# A nanobody against a rhodanese-related sulfurtransferase

The target is a rhodanese-related sulfurtransferase from Abyssicoccus albus.

Target sequence: MEIKEIQMSELESKISLGESLNIIDVREDFEVQFGMIDGAEHIPMNDVPNRLDEFDQDQKYYIVCKSGGRSADVAMFLNRHDIDAVNVDGGMMEYKGGQ

Starting nanobody, numbered sequentially along the chain: QVQLVESGGGSVQAGGSLRLSCAASGNISNVNYYGWFRQAPGKEREGVAALVPTLGLTYYADSVKGRFTVSLDNAKNTVYLQMNSLKPEDTALYYCAATDNKDVFFAGLQSAYDYWGQGTQVTVSA

The predicted pose of the binder on its target:
């Protein structure tokens, strides 16, 4: 399966440079209680199909989950609906956050 | 625990169609992936199709794209594999598989699946 991907380290570099990014965390509610990437929007994977109208076809989205599995499926789903979505490989497990 | 029971296999002439069924029971609300796999005589078992129930997202092996369709009937908890334009090369034992693992990296890999059915035979004659 082929989708657009970026490493978590590259995503973090973009954030540190002040880039304005649309980051979507698709983990479940109990997973995000321990933190999310600053500025990320939380949309659990199960809610994405019902919230498609919140995605702008003119914007790029970076999709994050724990390890990159769920976010790859969400990115593929979004791409099939003409939404520019990029999977963040490695997910939150590789997120350093300066914390 | 998830139990999977396949049915619908049989013999058909090339160009024909069959629909396989996989009845799922047990703790199925947590299933993240359903998969169809097949094993031809003398070959390794290979992925055929996969379905992500929460997204309705489907994946297919290149060898079956455009000919096979995977679907889920939530009311019956049954996964289907509609097989059209069958070829002798599609002859195999077909397995339904499932996993509740959220961290699957590639839904076509059999090592990603925890639950397996007994298999149903499909034979396609020239």
């Amino acid at each position: 399966m082929e989708i657009k991907e970026i490493q978590m380290s590259e995503l973090e570099s973009k954030i540190s440079l002040g880039e304005s990014l649309n980051i979507i965390d698709v983990r479940e509610d109990f997973e995000v209680q321990f933190g999310m990437i600053d500025g990320a929007e939380h949309i659990p994977m199960n809610d994405v199909p019902n919230r498609l109208d919140e995605f702008d076809q003119d914007q790029k989205y970076y999709i994050v989950c724990k390890s990159g599995g769920r976010s790859a499926d969400v990115a593929m789903f979004l791409n099939r609906h003409d939404i520019d979505a990029v999977n963040v490989d490695g997910g939150m497990m590789e997120y350093k956050g300066g914390q | 625990q998830v139990q999977l029971v396949e049915s619908g296999g049989g013999s058909v002439q090339a160009g024909g169609s069959l629909r396989l069924s996989c009845a799922a029971s047990g703790n199925i609300s947590n299933v993240n992936y359903y998969g169809w796999f097949r094993q031809a005589p003398g070959k390794e078992r290979e992925g055929v199709a996969a379905l992500v129930p929460t997204l309705g997202l489907t994946y297919y092996a290149d060898s079956v794209k455009g000919r096979f369709t995977v679907s889920l009937d939530n009311a019956k908890n049954t996964v289907y594999l509609q097989m059209n334009s069958l070829k002798p090369e599609d002859t195999a034992l077909y397995y339904c598989a499932a996993t509740d693992n959220k961290d699957v990296f590639f839904a076509g890999l059999q090592s990603a699946y925890d639950y397996w059915g007994q298999g149903t035979q499909v034979t396609v004659s020239a």

All structures and binding effects described here were computed, not measured in a laboratory.

## CDR2 and the target's helices

The first design made the substitutions T54L/L55I in the nanobody's CDR2. T54 rested against the target's N46, while L55 nestled among the target's M45, P49, D73, V74 and F77. Applied to the starting design, the pair was predicted to strongly disfavor binding. The variant could not be placed reliably on the target. A bulkier residue at 54 or a differently branched one at 55 may have spoiled the fit.

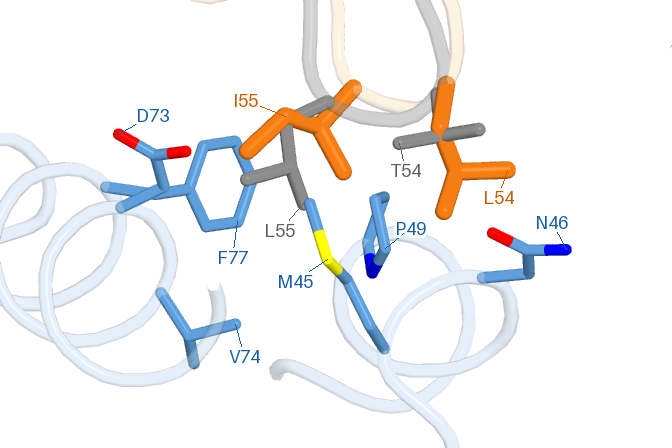
T54L/L55I laid onto the earlier pose near the target's M45, N46, P49 and F77, with old side chains gray, new ones orange and target residues blue. The close-ups each come from a single predicted structure, whose polar contacts are dashed; a bond that most other predictions lack is treated as absent in the text.

Next came L57K/D103N. In CDR2, L57 lay along a target helix, touching D73, M76, F77 and R80, and in CDR3, D103 hydrogen-bonded to the target's S67. In our computational screen, these substitutions were predicted to weaken binding greatly. No dependable binding geometry emerged. Lysine would bring a positive charge to a partly greasy patch near the target's R80, though D103N may share the blame.

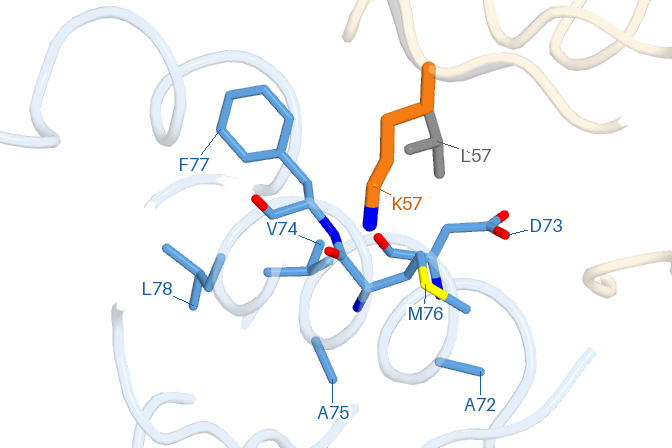
L57K laid onto the earlier pose beside the target's D73, M76 and F77.

L57F changed that same helix-facing leucine on its own. As far as binding the target goes, it was predicted to be highly detrimental. The position of the nanobody was again uncertain. Phenylalanine is still hydrophobic, so its size and flat shape were the likelier problem.

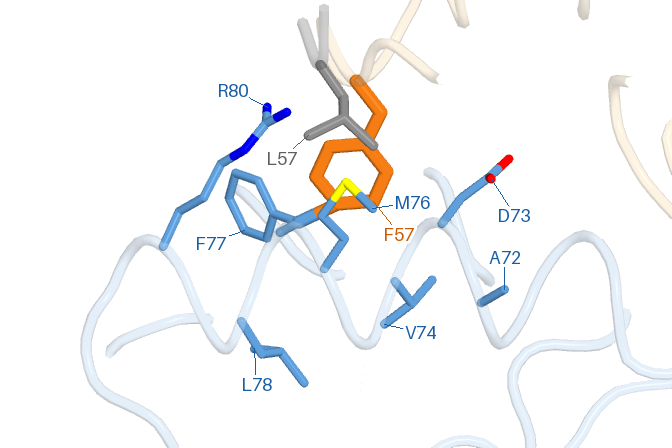
L57F with the target's D73, M76, F77 and R80.

## Around the rim of the interface

N30S altered a CDR1 residue that had no lasting contact with the target. Due to this substitution, the modelled interaction was undermined. The variant had no trustworthy pose, and the contacts do not explain the loss.

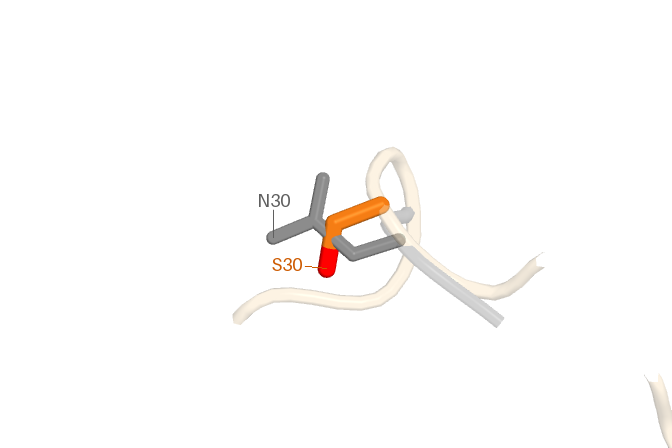
N30S, with no target residue close enough to be drawn.

V52L lengthened a CDR2 side chain that only grazed the target's M45 and D73. Once it was made, the predicted interaction was weakened. With no well-defined complex to inspect, one can only suspect that leucine needed more room than was available.

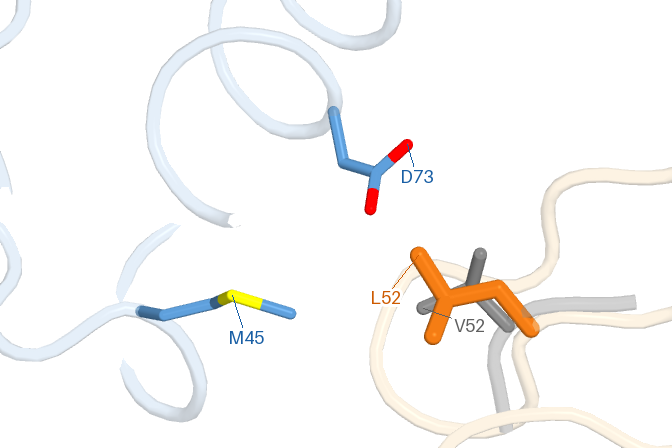
V52L with the target's M45 and D73.

T54V replaced the threonine resting on the target's N46. Applied to the starting design, it was predicted to favor binding, and it became the best design so far. V54 kept the contact with N46 and also reached the target's M45. Valine has nearly the shape of threonine, with a methyl in place of the hydroxyl, so it probably suited the methionine without demanding extra space. The larger leucine had fared poorly here, although only in combination with L55I.

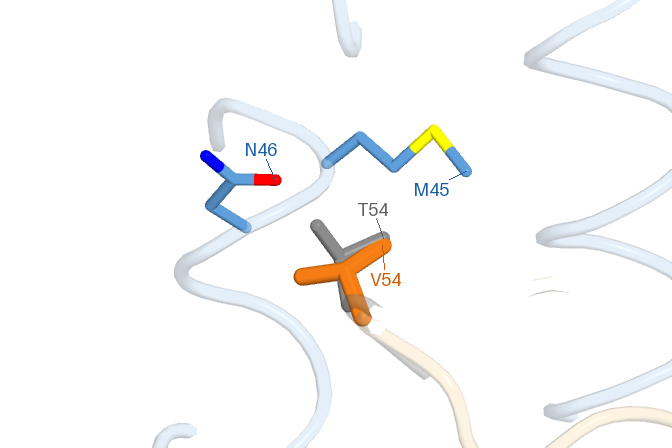
T54V with the target's M45 and N46.

G108L added a side chain at a CDR3 position with no persistent target contact. Our screen predicted that it would strengthen binding, and it was carried forward alongside T54V. L108 did not engage the target either, so the contacts offer no explanation. Replacing a flexible glycine might have steadied the loop.

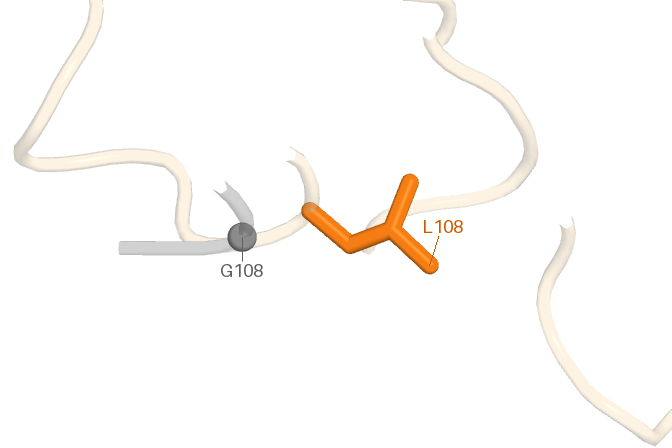
G108L, with no target residue near enough to be shown.

## The target's R80 and the loop around G68

The next design was T58D/F105Y. In CDR2, T58 used its backbone to hydrogen-bond to the target's R80, and in CDR3, F105 lay over the target's S67, G68 and G69. For predicted binding, the pair was beneficial, and both substitutions joined the best design so far.

D58 preserved the backbone hydrogen bond and added a salt bridge to R80. Y105 stayed against G68 and formed hydrogen bonds to the target's E5 and D89. Pairing an acid with a nearby arginine is a plausible source of the gain, but so are the tyrosine's new bonds, and this design could not separate them.

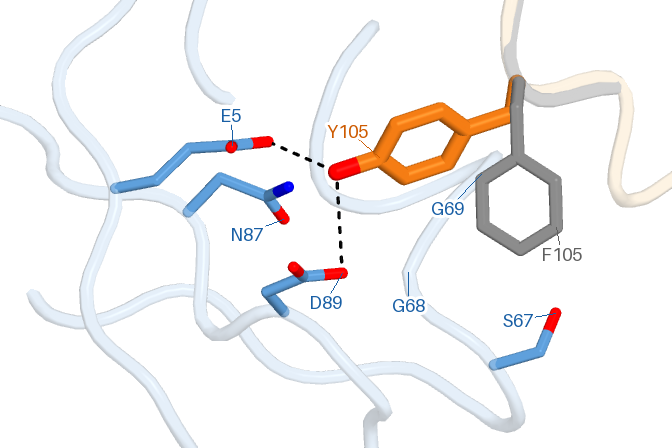
F105Y with the target's E5, S67, G68, G69 and D89.

V104D/Y105F then changed neighboring CDR3 residues. V104 only brushed the target's G69, while Y105 had the contacts with E5, D89 and G68 just described. With these substitutions, the computed interaction was undermined, and neither was kept.

Taken alone, D104 looked attractive. It hydrogen-bonded to the target's backbone from S67 to G69 and formed a salt bridge with the target's R70. But F105 was left with only glancing contacts, the nanobody's K102 lost its salt bridge to the target's E28, and D58 lost its backbone bond to R80. The nanobody's D103 also ended up near the like-charged E31 of the target. The new bonds seem to have cost more elsewhere than they were worth.

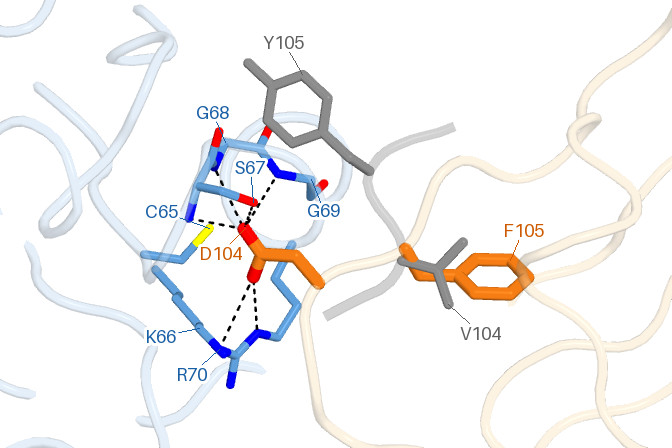
V104D/Y105F with the old binder laid onto the new pose, beside the target's K66, S67, G68, G69 and R70.

## Along the helix from D73 to R80

L57Y/D58N returned to CDR2. In the best design so far, L57 touched the target's D73, M76 and R80, and D58 held R80 through its backbone and its charge. Once the pair was introduced, the predicted interaction was severely weakened. The complex could not be modelled with confidence. Asparagine cannot form the salt bridge, and tyrosine put another large ring at 57, so either could have contributed.

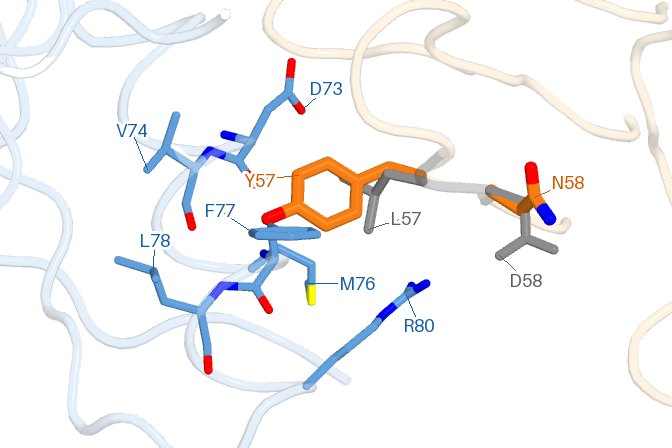
L57Y/D58N laid onto the earlier pose near the target's D73, M76, F77 and R80.

L55I was now tried without T54L, at the leucine seated among the target's M45, P49, D73, V74 and F77. Applied to the best design so far, it disfavored binding in the prediction. I55 retained the other contacts but no longer reached V74, and a new touch between the nanobody's L57 and the target's F77 did not compensate. Isoleucine is as large and as greasy as leucine but branches closer to the backbone, which suggests that this pocket is sensitive to shape.

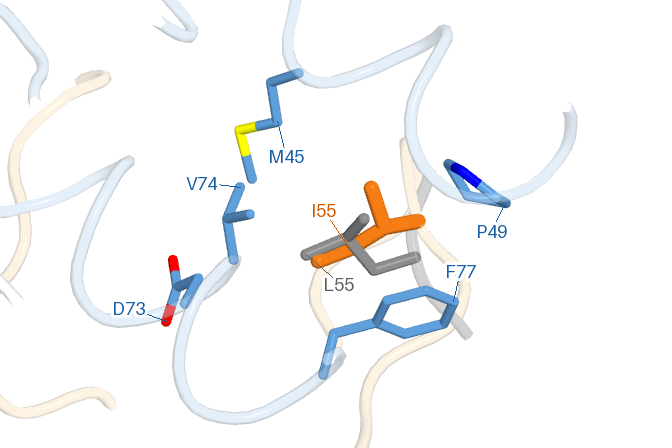
L55I with the target's M45, P49, D73, V74 and F77.

Y33D/D58N combined substitutions in CDR1 and CDR2. Y33 leaned on the target's D73 and hydrogen-bonded to it, while D58 was paired with the target's R80. The screen predicted a large loss of binding, and the design was set aside. D33 placed a negative charge close to D73, and N58 made only faint contact with R80. The nanobody's F106 picked up a contact with the target's M1, but repulsion at one site and a lost salt bridge at the other probably outweighed it.

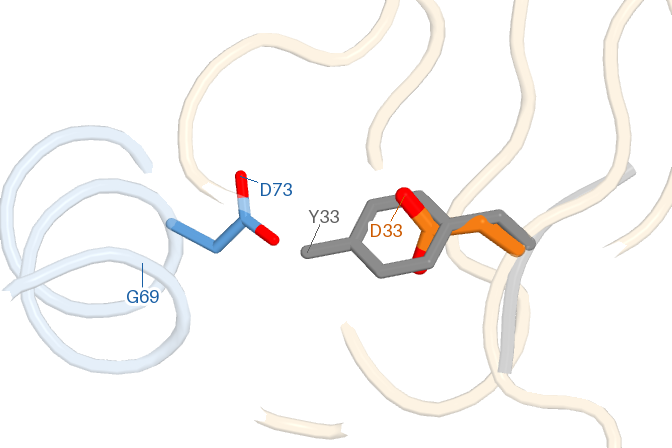
Y33D with the target's G69 and D73.

## The aromatic stretch of CDR3

In Y105F/F106N, the old Y105 bonded to the target's E5 and D89 and touched G68, whereas the old F106 had no stable target contact. As far as predicted binding goes, the pair was beneficial, and it became the best design so far.

F105 gave up the hydrogen bonds and settled back over the target's S67, G68 and G69, where glycines leave the backbone open to a flat ring. N106 remained out of steady contact. The tyrosine's bonds thus appeared dispensable, at least in this setting. Y105F had also been part of a losing design with V104D, so its effect may depend on its neighbors, and neither substitution can be credited alone.

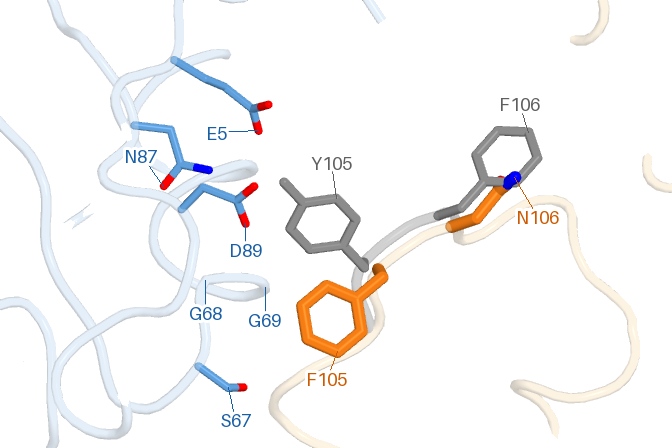
Y105F/F106N with the target's E5, S67, G68, G69 and D89.

## CDR2 beside M45, D73 and F77

V52L/D100S changed the valine that skimmed the target's M45 and D73, together with a CDR3 aspartate that had no regular target contact. Due to these substitutions, the modelled interaction was weakened. L52 pressed against D73 and S100 stayed out of contact. The nanobody's L57 gained the target's F77, but V54 lost the target's M45 and the nanobody's Y59 lost the target's M76. The longer side chain at 52 may have nudged CDR2 out of its seat.

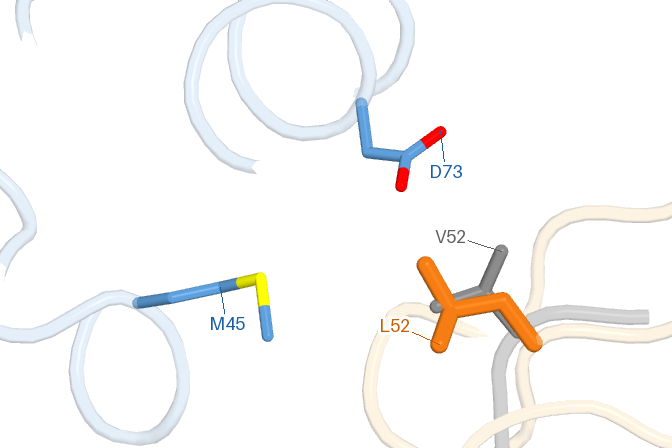
V52L, from the V52L/D100S design, with the target's M45 and D73.

L57F was tried again on the best design so far, where the leucine touched the target's D73, M76 and R80. Once it was made, the predicted interaction was undermined. This time a pose could be read: F57 touched M76, F77 and R80 but had left D73. Together with the earlier variants here, this suggested that leucine follows the helix surface better than a rigid ring does.

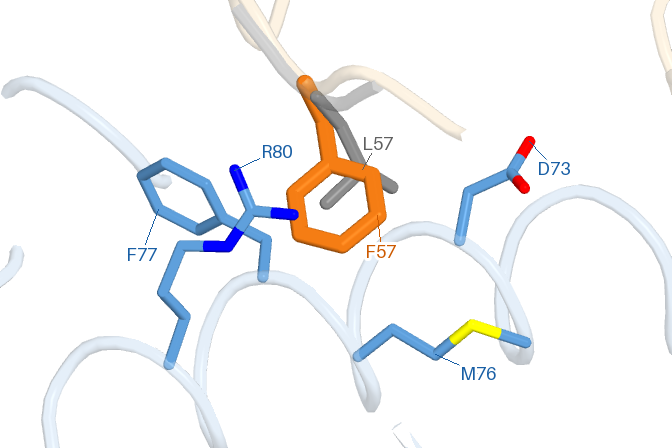
L57F against the target's D73, M76, F77 and R80.

V52L/N101P paired the same substitution beside the target's M45 and D73 with one at a CDR3 asparagine lacking any sustained target contact. Applied to the best design so far, it was predicted to disfavor binding.

L52 now met both M45 and D73, P101 touched the target's E28, and D103 gained contacts with the target's S67. In exchange, V54 again lost M45, Y33 no longer leaned on D73, and L57 lost the target's R80. The proline's part is unclear, but every design containing V52L did worse, which fits the idea that leucine there crowds its neighbors.

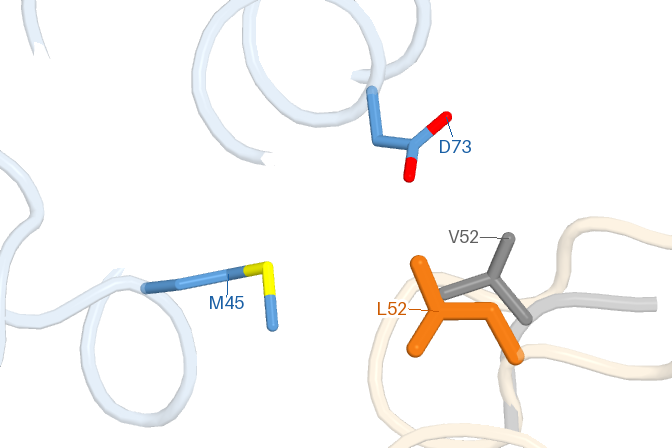
V52L, from the V52L/N101P design, with the target's M45 and D73.

## What this target wants from a binder

The best design overall was the one produced by Y105F/F106N. Relative to the start it carried T54V/T58D/F106N/G108L, with position 105 back at phenylalanine. It was predicted to bind far better than the starting nanobody, with moderate confidence in the modelled interface.

Final sequence: QVQLVESGGGSVQAGGSLRLSCAASGNISNVNYYGWFRQAPGKEREGVAALVPVLGLDYYADSVKGRFTVSLDNAKNTVYLQMNSLKPEDTALYYCAATDNKDVFNALLQSAYDYWGQGTQVTVSA

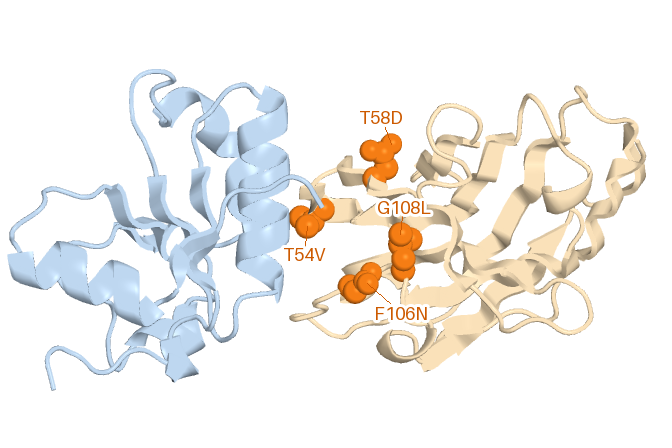
The whole final complex, with the target pale blue, the binder pale orange and side chains that differ from the start as orange spheres.

The predictions favor a closely fitted, aliphatic CDR2 against the target's helices. That means a small valine at 52, a valine at 54 against the target's M45 and N46, leucine at 55 in the pocket lined by M45, P49, V74 and F77, and leucine at 57 along D73, M76 and R80.

Around that core, they favor complementary polar groups. The nanobody's Y33 and Y59 hydrogen-bond to the target's D73, while its D58, K102 and D103 form salt bridges with the target's R80, E28 and R70, respectively. The nanobody's F105 covers the target's S67 to G69. Several of these roles rest on the modelled contacts or on paired substitutions, and N106 and L108 were retained without any steady target contact.

The predictions argue against extra bulk at 52, isoleucine at 55 and aromatic rings at 57. Less certainly, they also argue against lysine at 57, an acid facing the target's D73 and loss of the acid at 58. Above all, they favor keeping the interface seated as a whole, since new contacts at one position repeatedly failed to make up for those lost at others.